# Mutations in a minibinder against a Suillineae PWWP domain-containing protein

Target, a PWWP domain-containing protein from Suillineae: MCTSPKKDPKQQNTLRYVNPDEWDDSIYGGRFQESEPDAFDEPWPYRFQHGDCVWVRCTGYDWYLGKVSGQPKVGQTMMGDGLFWPVTFDGNKRKYSAPLNGELKPDTPHTKQLLEEAGIL

Starting minibinder: SVERELLETVEFKNEDGESFVAELVRVIFRGKIEYDIVIIDSDGSELVSLIFKSIDEEEAVELYERALEEYVPPIKNNLPVPPGAALNQ

The predicted pose of the binder on its target:
Amino acid sequence: MCTSPKKDPKQQNTLRYVNPDEWDDSIYGGRFQESEPDAFDEPWPYRFQHGDCVWVRCTGYDWYLGKVSGQPKVGQTMMGDGLFWPVTFDGNKRKYSAPLNGELKPDTPHTKQLLEEAGIL
Amino acid sequence: SVERELLETVEFKNEDGESFVAELVRVIFRGKIEYDIVIIDSDGSELVSLIFKSIDEEEAVELYERALEEYVPPIKNNLPVPPGAALNQ
Repeated sequence: MCTSPKKDPKQQNTLRYVNPDEWDDSIYGGRFQESEPDAFDEPWPYRFQHGDCVWVRCTGYDWYLGKVSGQPKVGQTMMGDGLFWPVTFDGNKRKYSAPLNGELKPDTPHTKQLLEEAGIL
Repeated sequence: SVERELLETVEFKNEDGESFVAELVRVIFRGKIEYDIVIIDSDGSELVSLIFKSIDEEEAVELYERALEEYVPPIKNNLPVPPGAALNQ
């Protein structure tokens, strides 16, 4: 039920720099996935890169085509610690987006099909 | 289709006079309810974006109030949002 822990004064919901030596593909996702996600909005870890084209979920369940604009940071997701990727979308708007919150997917024909079938596109 | 309802909102400004809006939005999609808590700058960038599933509306309002307590003071004072926050510096 509760996916966001109560704030510990010493443990804030903040984004932290990712140490590349500590990257764990089993938790944070690898560069290649052998399967496609079942739903456009499910948690789906993936190692993105700066410049990757992506679909990002924004306020009100609006989905935008955007681009990864930098390096990821670690923060609290509804599934615990996870990566947040900076994304630029809809011109020069920006946000940090977490694959583990189901809010970021690579721009593939499959993702686009899922969004279209859902009536979002 | 997606149904959206704005439940709570507050506008505030930082020391430089830059405007921000905090919102709590109820989203209904395919019969499932989610609650979005967002703080948006004047450019439309989402500085804070929290998505809550499987909670009731009373819990959502409480989480919104907690988010305001955590994020609004540093934004108002042009202080760094805690390290790793989604504020683009």

All structures and outcomes reported here were predicted computationally, not measured.

## V2L/V38Y/E46D/A85G

The binder was changed by V2L/V38Y/E46D/A85G, and predicted binding was severely impaired. No reliable pose emerged. The binder's loop residue Glu46 had hydrogen-bonded to target Thr59 and Arg94 and paired with Lys95. A shorter aspartate may have fallen short, or tyrosine may have crowded Val38's site against target Thr59, but the effects could not be separated.

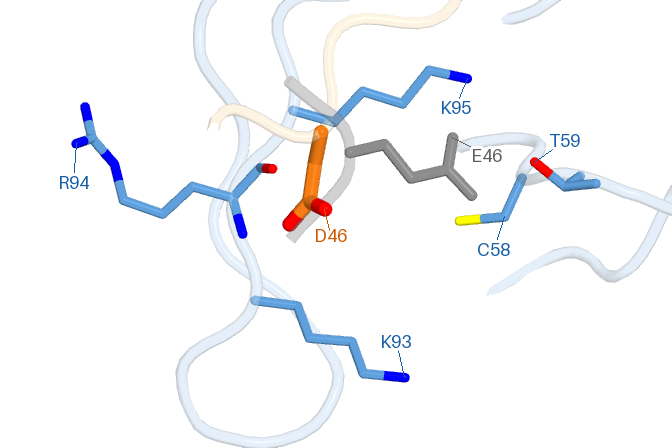
E46D near target Cys58, Thr59, Arg94 and Lys95, with the old side chain gray, the new one orange and target residues blue. Throughout, dashed lines are the polar contacts of just the one model drawn; some don't hold up in repeat predictions, and the text doesn't count them.

## E23V/D36G/E46I/A85D

Introducing E23V/D36G/E46I/A85D gave much looser predicted binding. The complex could not be modelled with confidence. Glycine removed the carboxylate that joined binder Asp36, on the third strand, to target Arg57, and isoleucine could not replace Glu46's polar side chain. Either loss might have contributed.

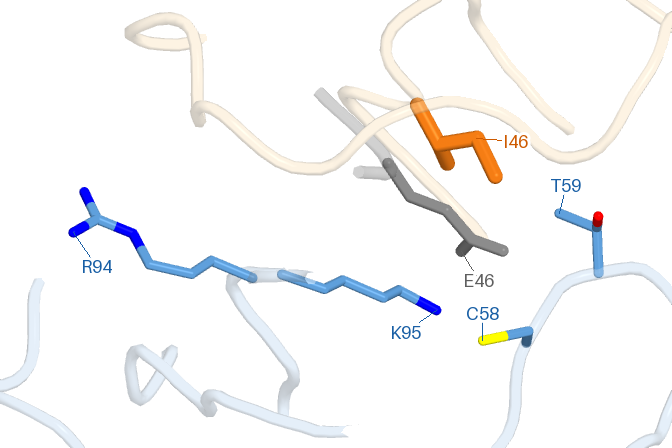
E46I near target Cys58, Thr59, Arg94 and Lys95.

## D36N/S45D/E70I/A86G

The D36N/S45D/E70I/A86G variant was expected to bind far less tightly than the best design so far, still the starting sequence. Binder Asn36 kept a hydrogen bond to the target's Gly60 backbone but, being neutral, lost the Arg57 salt bridge. Ile70 likewise gave up target Lys7. Binder Asp45 gained a salt bridge to target Arg94, yet the pose shifted and neighboring Glu46 lost its bonds to the Thr59 and Arg94 backbones. The new charge pair apparently did not compensate.

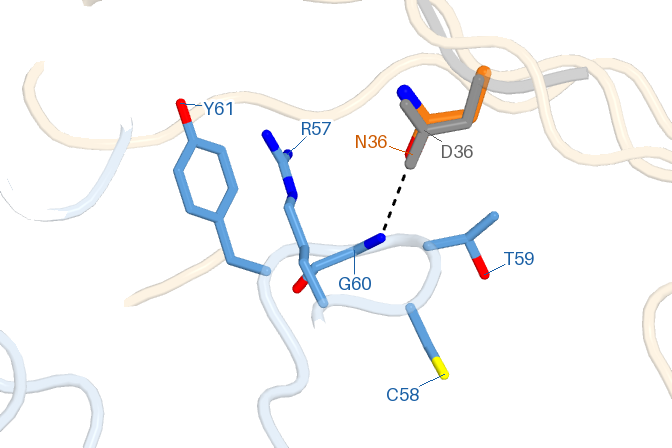
D36N near target Arg57, Thr59, Gly60 and Tyr61.

## V27A/R30I/E34K/E46S

The V27A/R30I/E34K/E46S mutant was predicted to bind far less avidly. Its placement was uncertain. Binder Glu34 had paired with target Arg57, which lysine could repel, while alanine offered less surface than Val27 to target Gly60 and Tyr61. With Glu46 also shortened, no single cause could be assigned.

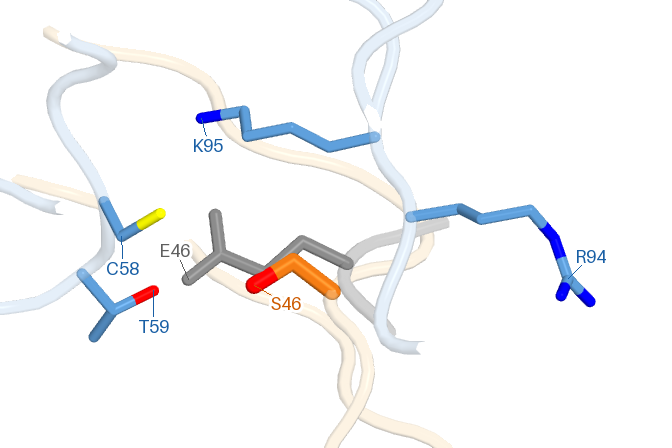
E46S overlaid on the earlier design's pose, near target Cys58, Thr59, Arg94 and Lys95.

## F52D/E70K/G84T/A86V

Carrying F52D/E70K/G84T/A86V, the binder was expected to attach much less firmly. Charge reversal in its first helix abolished Glu70's salt bridge to target Lys7, leaving Lys70 grazing Gln11 and Gln12. The pose moved, and binder Ser49 lost its hydrogen bond to target Lys95. The other mutated residues made no lasting target contact, although a charge replacing Phe52 might have disturbed the binder's fold.

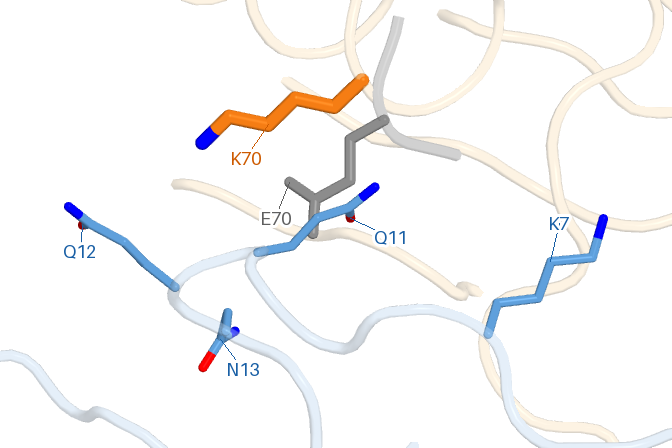
E70K near target Lys7, Gln11, Gln12 and Asn13.

## F29Y

The binder bearing F29Y was predicted to stick less well than the best design so far. Phe29, on its second strand, had rested against target Phe40, Tyr61, Ala118 and Ile120. Tyrosine lost Ile120, and in the shifted pose binder Arg30 left target Ala118. The added hydroxyl may have suited this largely nonpolar patch poorly.

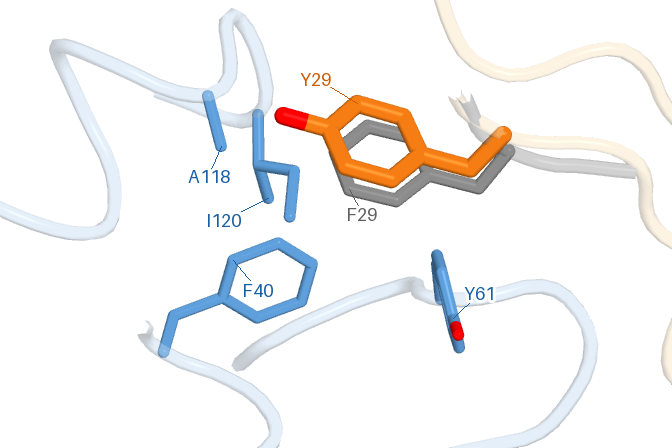
F29Y near target Phe40, Tyr61, Ala118 and Ile120.

## S45E

The binder was next changed by S45E, which greatly impaired predicted binding. No dependable pose remained. Ser45, in a binder loop, had lain against target Arg94 and hydrogen-bonded to its backbone. Both acidic replacements appeared in much poorer variants despite the nearby positive charge, suggesting that a small neutral residue fitted better, although only glutamate was tested alone.

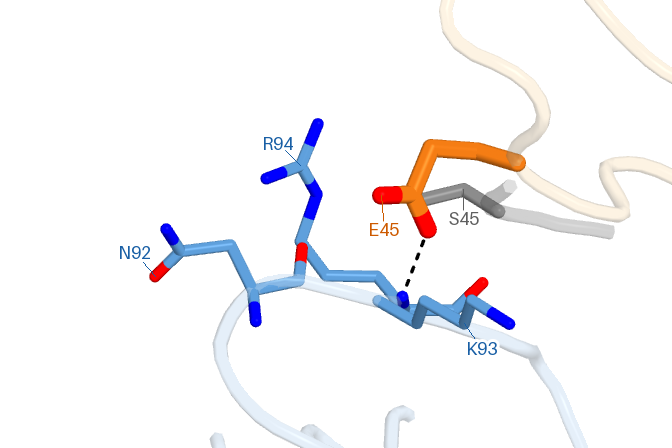
S45E near target Asn92, Lys93 and Arg94.

## I51F

Introducing I51F tightened predicted binding, and this variant became the best design so far. Ile51, on the binder's fourth strand, had touched only target Arg57, whereas phenylalanine also reached Cys58, Thr59 and Glu103. The broad ring probably covered this surface more fully. As the pose adjusted, binder Glu34 gained a hydrogen bond to target Tyr61, and binder Lys53 paired with target Asp41.

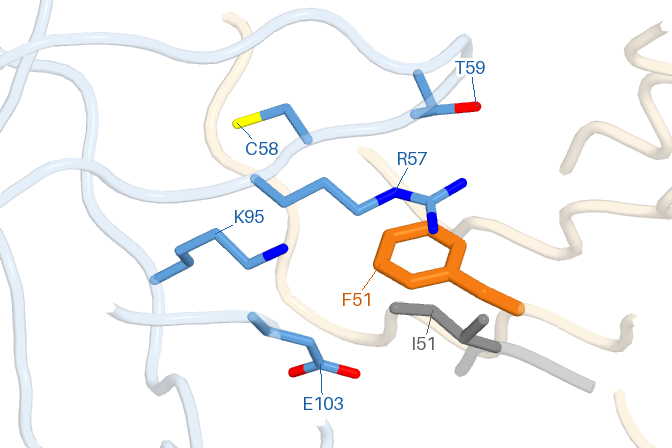
I51F near target Arg57, Cys58, Thr59, Lys95 and Glu103.

## T9K

The T9K variant was expected to bind about as well as the I51F design and was not retained. Neither residue at this position on the binder's first strand engaged the target, consistent with the neutral result.

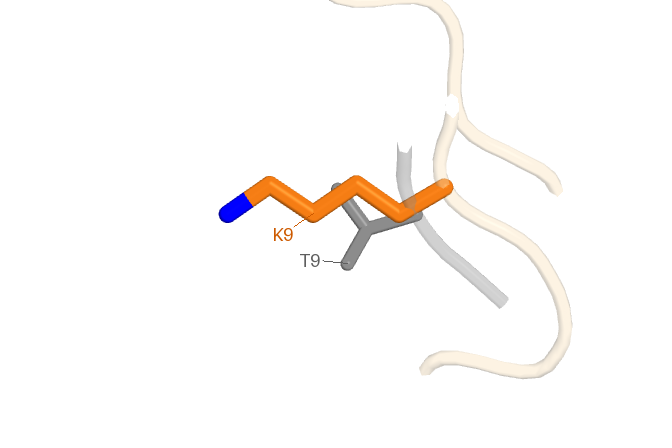
T9K, with no target residue close enough to be drawn.

## F29A

The F29A mutant was predicted to bind about as avidly as the best design so far and was not adopted. Alanine kept only target Tyr61 from the ring's former partners, but the pose shifted and binder Arg30 settled against target Phe40, perhaps compensating. The ring thus seemed dispensable here, and the earlier tyrosine penalty more likely reflected its hydroxyl than lost packing.

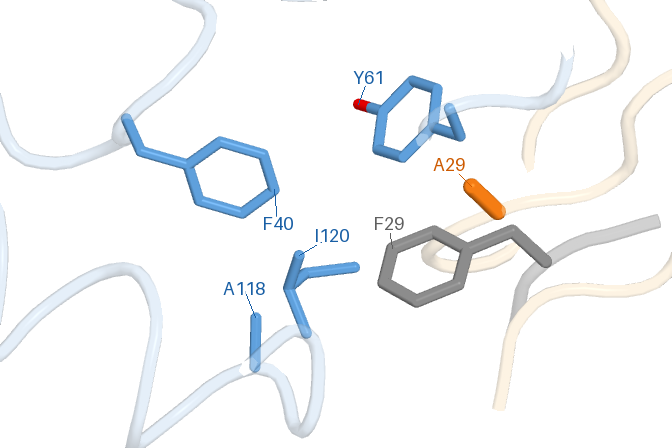
F29A near target Phe40, Tyr61, Ala118 and Ile120.

## R30N

Carrying R30N, the binder was expected to attach with similar firmness, and the mutation was set aside. Arg30 had leaned on target Ala118 from a binder loop, whereas the shorter asparagine only brushed it. That contact seemed to contribute little.

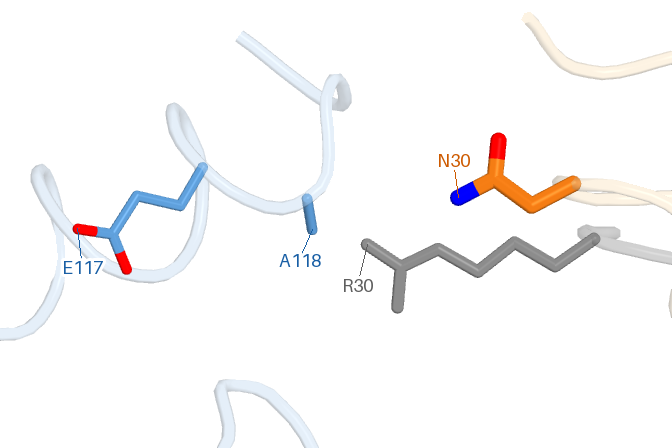
R30N near target Glu117 and Ala118.

## V72W

The binder bearing V72W was predicted to stick less well. Neither side chain at this site in its first helix contacted the target, so the bulky tryptophan presumably acted indirectly. In the altered pose, binder Phe52 reached target Met78, but binder Val2 left target Tyr61 and binder Asp36 lost its salt bridge to target Arg57.

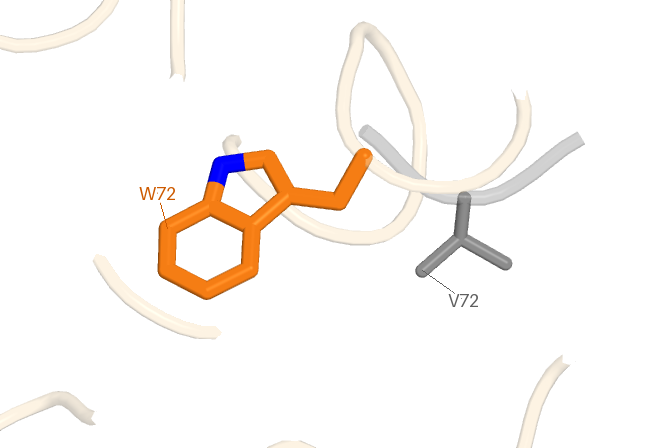
V72W with the old binder laid onto the new pose and no target residue close enough to be drawn.

## G44A

Changing the binder by G44A sharply impaired predicted binding. The model yielded no trustworthy pose. Binder Gly44 had only skimmed target Lys93, so lost contact explained little. Glycine permits backbone angles that alanine disfavors, and may have let the loop present Ser45 and Glu46 to the target.

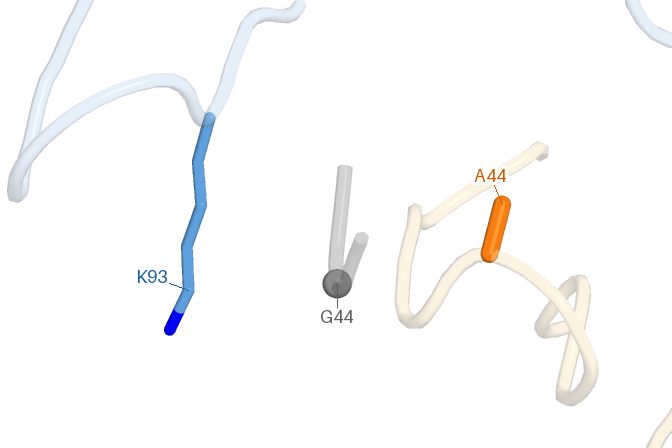
G44A overlaid on the earlier design's pose, near target Lys93.

## S49Q

Introducing S49Q gave much looser predicted binding. Like serine, glutamine on the binder's fourth strand hydrogen-bonded to target Lys95, and it also packed against Cys58 and bonded to its backbone. However, the pose shifted and binder Phe51 lost Cys58. The longer side chain may have competed with the ring, though this hardly explained so large a decline.

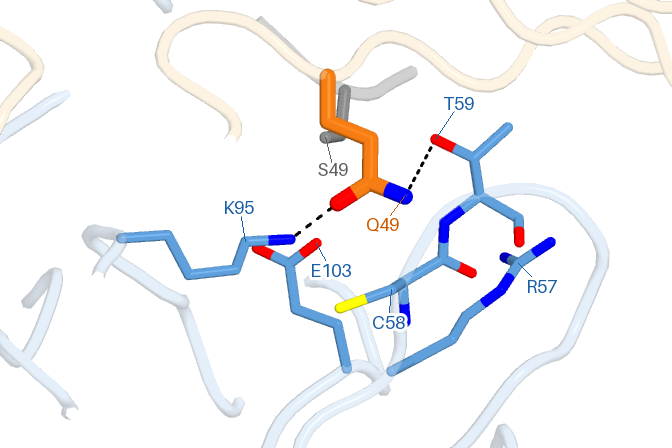
S49Q near target Arg57, Cys58, Thr59, Lys95 and Glu103.

## I28V/I40R/G84T/A86V

The I28V/I40R/G84T/A86V variant was expected to bind more tightly and became the best design so far, adding these mutations to I51F. In the binder's C-terminal loop, where Gly84 and Ala86 had made no lasting contact, Thr84 hydrogen-bonded to the target's Gln76 backbone and Val86 packed against Gln76 and Met78. Binder Val28 remained clear of the target, and Arg40 only grazed target Thr59. The loop contacts offered a plausible explanation, but no mutation was isolated, and G84T/A86V had formed no such contacts alongside F52D/E70K.

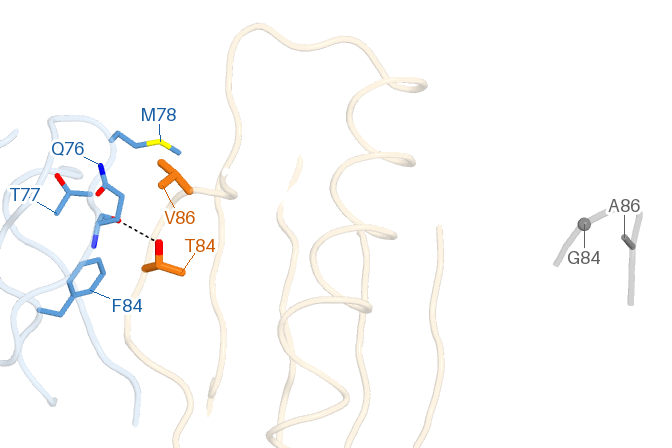
G84T and A86V near target Gln76, Thr77, Met78 and Phe84, with the old binder laid onto the new pose.

## D16K

The D16K mutant was predicted to bind less avidly than the best design so far. This binder loop position touched the target with neither charge. Elsewhere, despite some new contacts, binder Asp36 lost its salt bridge to target Arg57, Glu46 its backbone bond to target Arg94, and Phe51 its contact with target Glu103. How the distant mutation caused this was unclear.

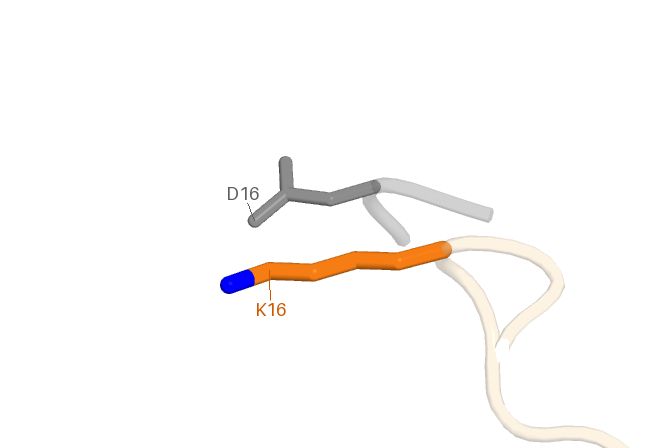
D16K, with no target residue close enough to be drawn.

## F52V

Carrying F52V, the binder was expected to attach about as firmly, and the mutation was not kept. Neither residue on the binder's fourth strand steadily contacted the target, and a regained salt bridge between binder Glu46 and target Lys95 brought no clear benefit. A smaller nonpolar side chain appeared sufficient.

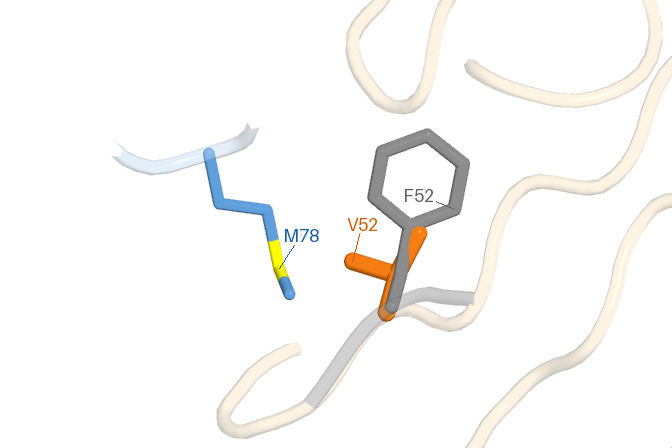
F52V near target Met78.

## The overall best design

The best design carried I28V/I40R/I51F/G84T/A86V and was predicted to bind far better than the starting sequence, with a confidently modelled interface.

Final sequence: SVERELLETVEFKNEDGESFVAELVRVVFRGKIEYDIVIRDSDGSELVSLFFKSIDEEEAVELYERALEEYVPPIKNNLPVPPTAVLNQ

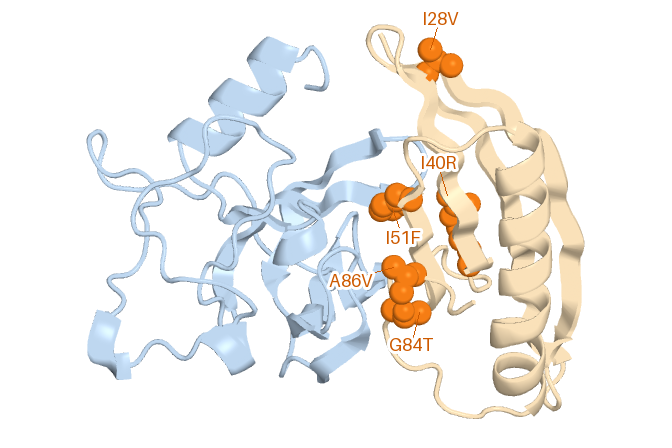
The final complex, with the target pale blue, the binder pale orange and side chains differing from the start as orange spheres.

## What the predictions favored

The modelled interface centered on target Arg57 to Asp62 and Lys93 to Lys95. The predictions favored an aromatic ring at binder position 51, covering target Arg57 to Thr59, and a compact Ser49 nearby. Binder Glu34 and Asp36 supplied negative charge to target Arg57, and loss of the Asp36 pairing repeatedly accompanied weaker predicted binding. The binder's Gly44–Ser45–Glu46 loop, engaging target Thr59 and Arg94, was best left intact, although Glu46 was never mutated alone.

Around this center, binder Val2, Val27 and Phe29 provided nonpolar contact with target Tyr61, and binder Arg4 paired with target Asp62. Positions 29 and 30 tolerated alanine and asparagine, respectively. Binder Pro83 to Val86 extended the interface toward target Gln76, Met78 and Phe84, with threonine at 84 and valine at 86 favored as part of a combination.

The predictions argued against alanine at binder position 44, glutamate at 45, glutamine at 49 and tyrosine at 29, and, even away from the interface, against tryptophan at 72 and lysine at 16.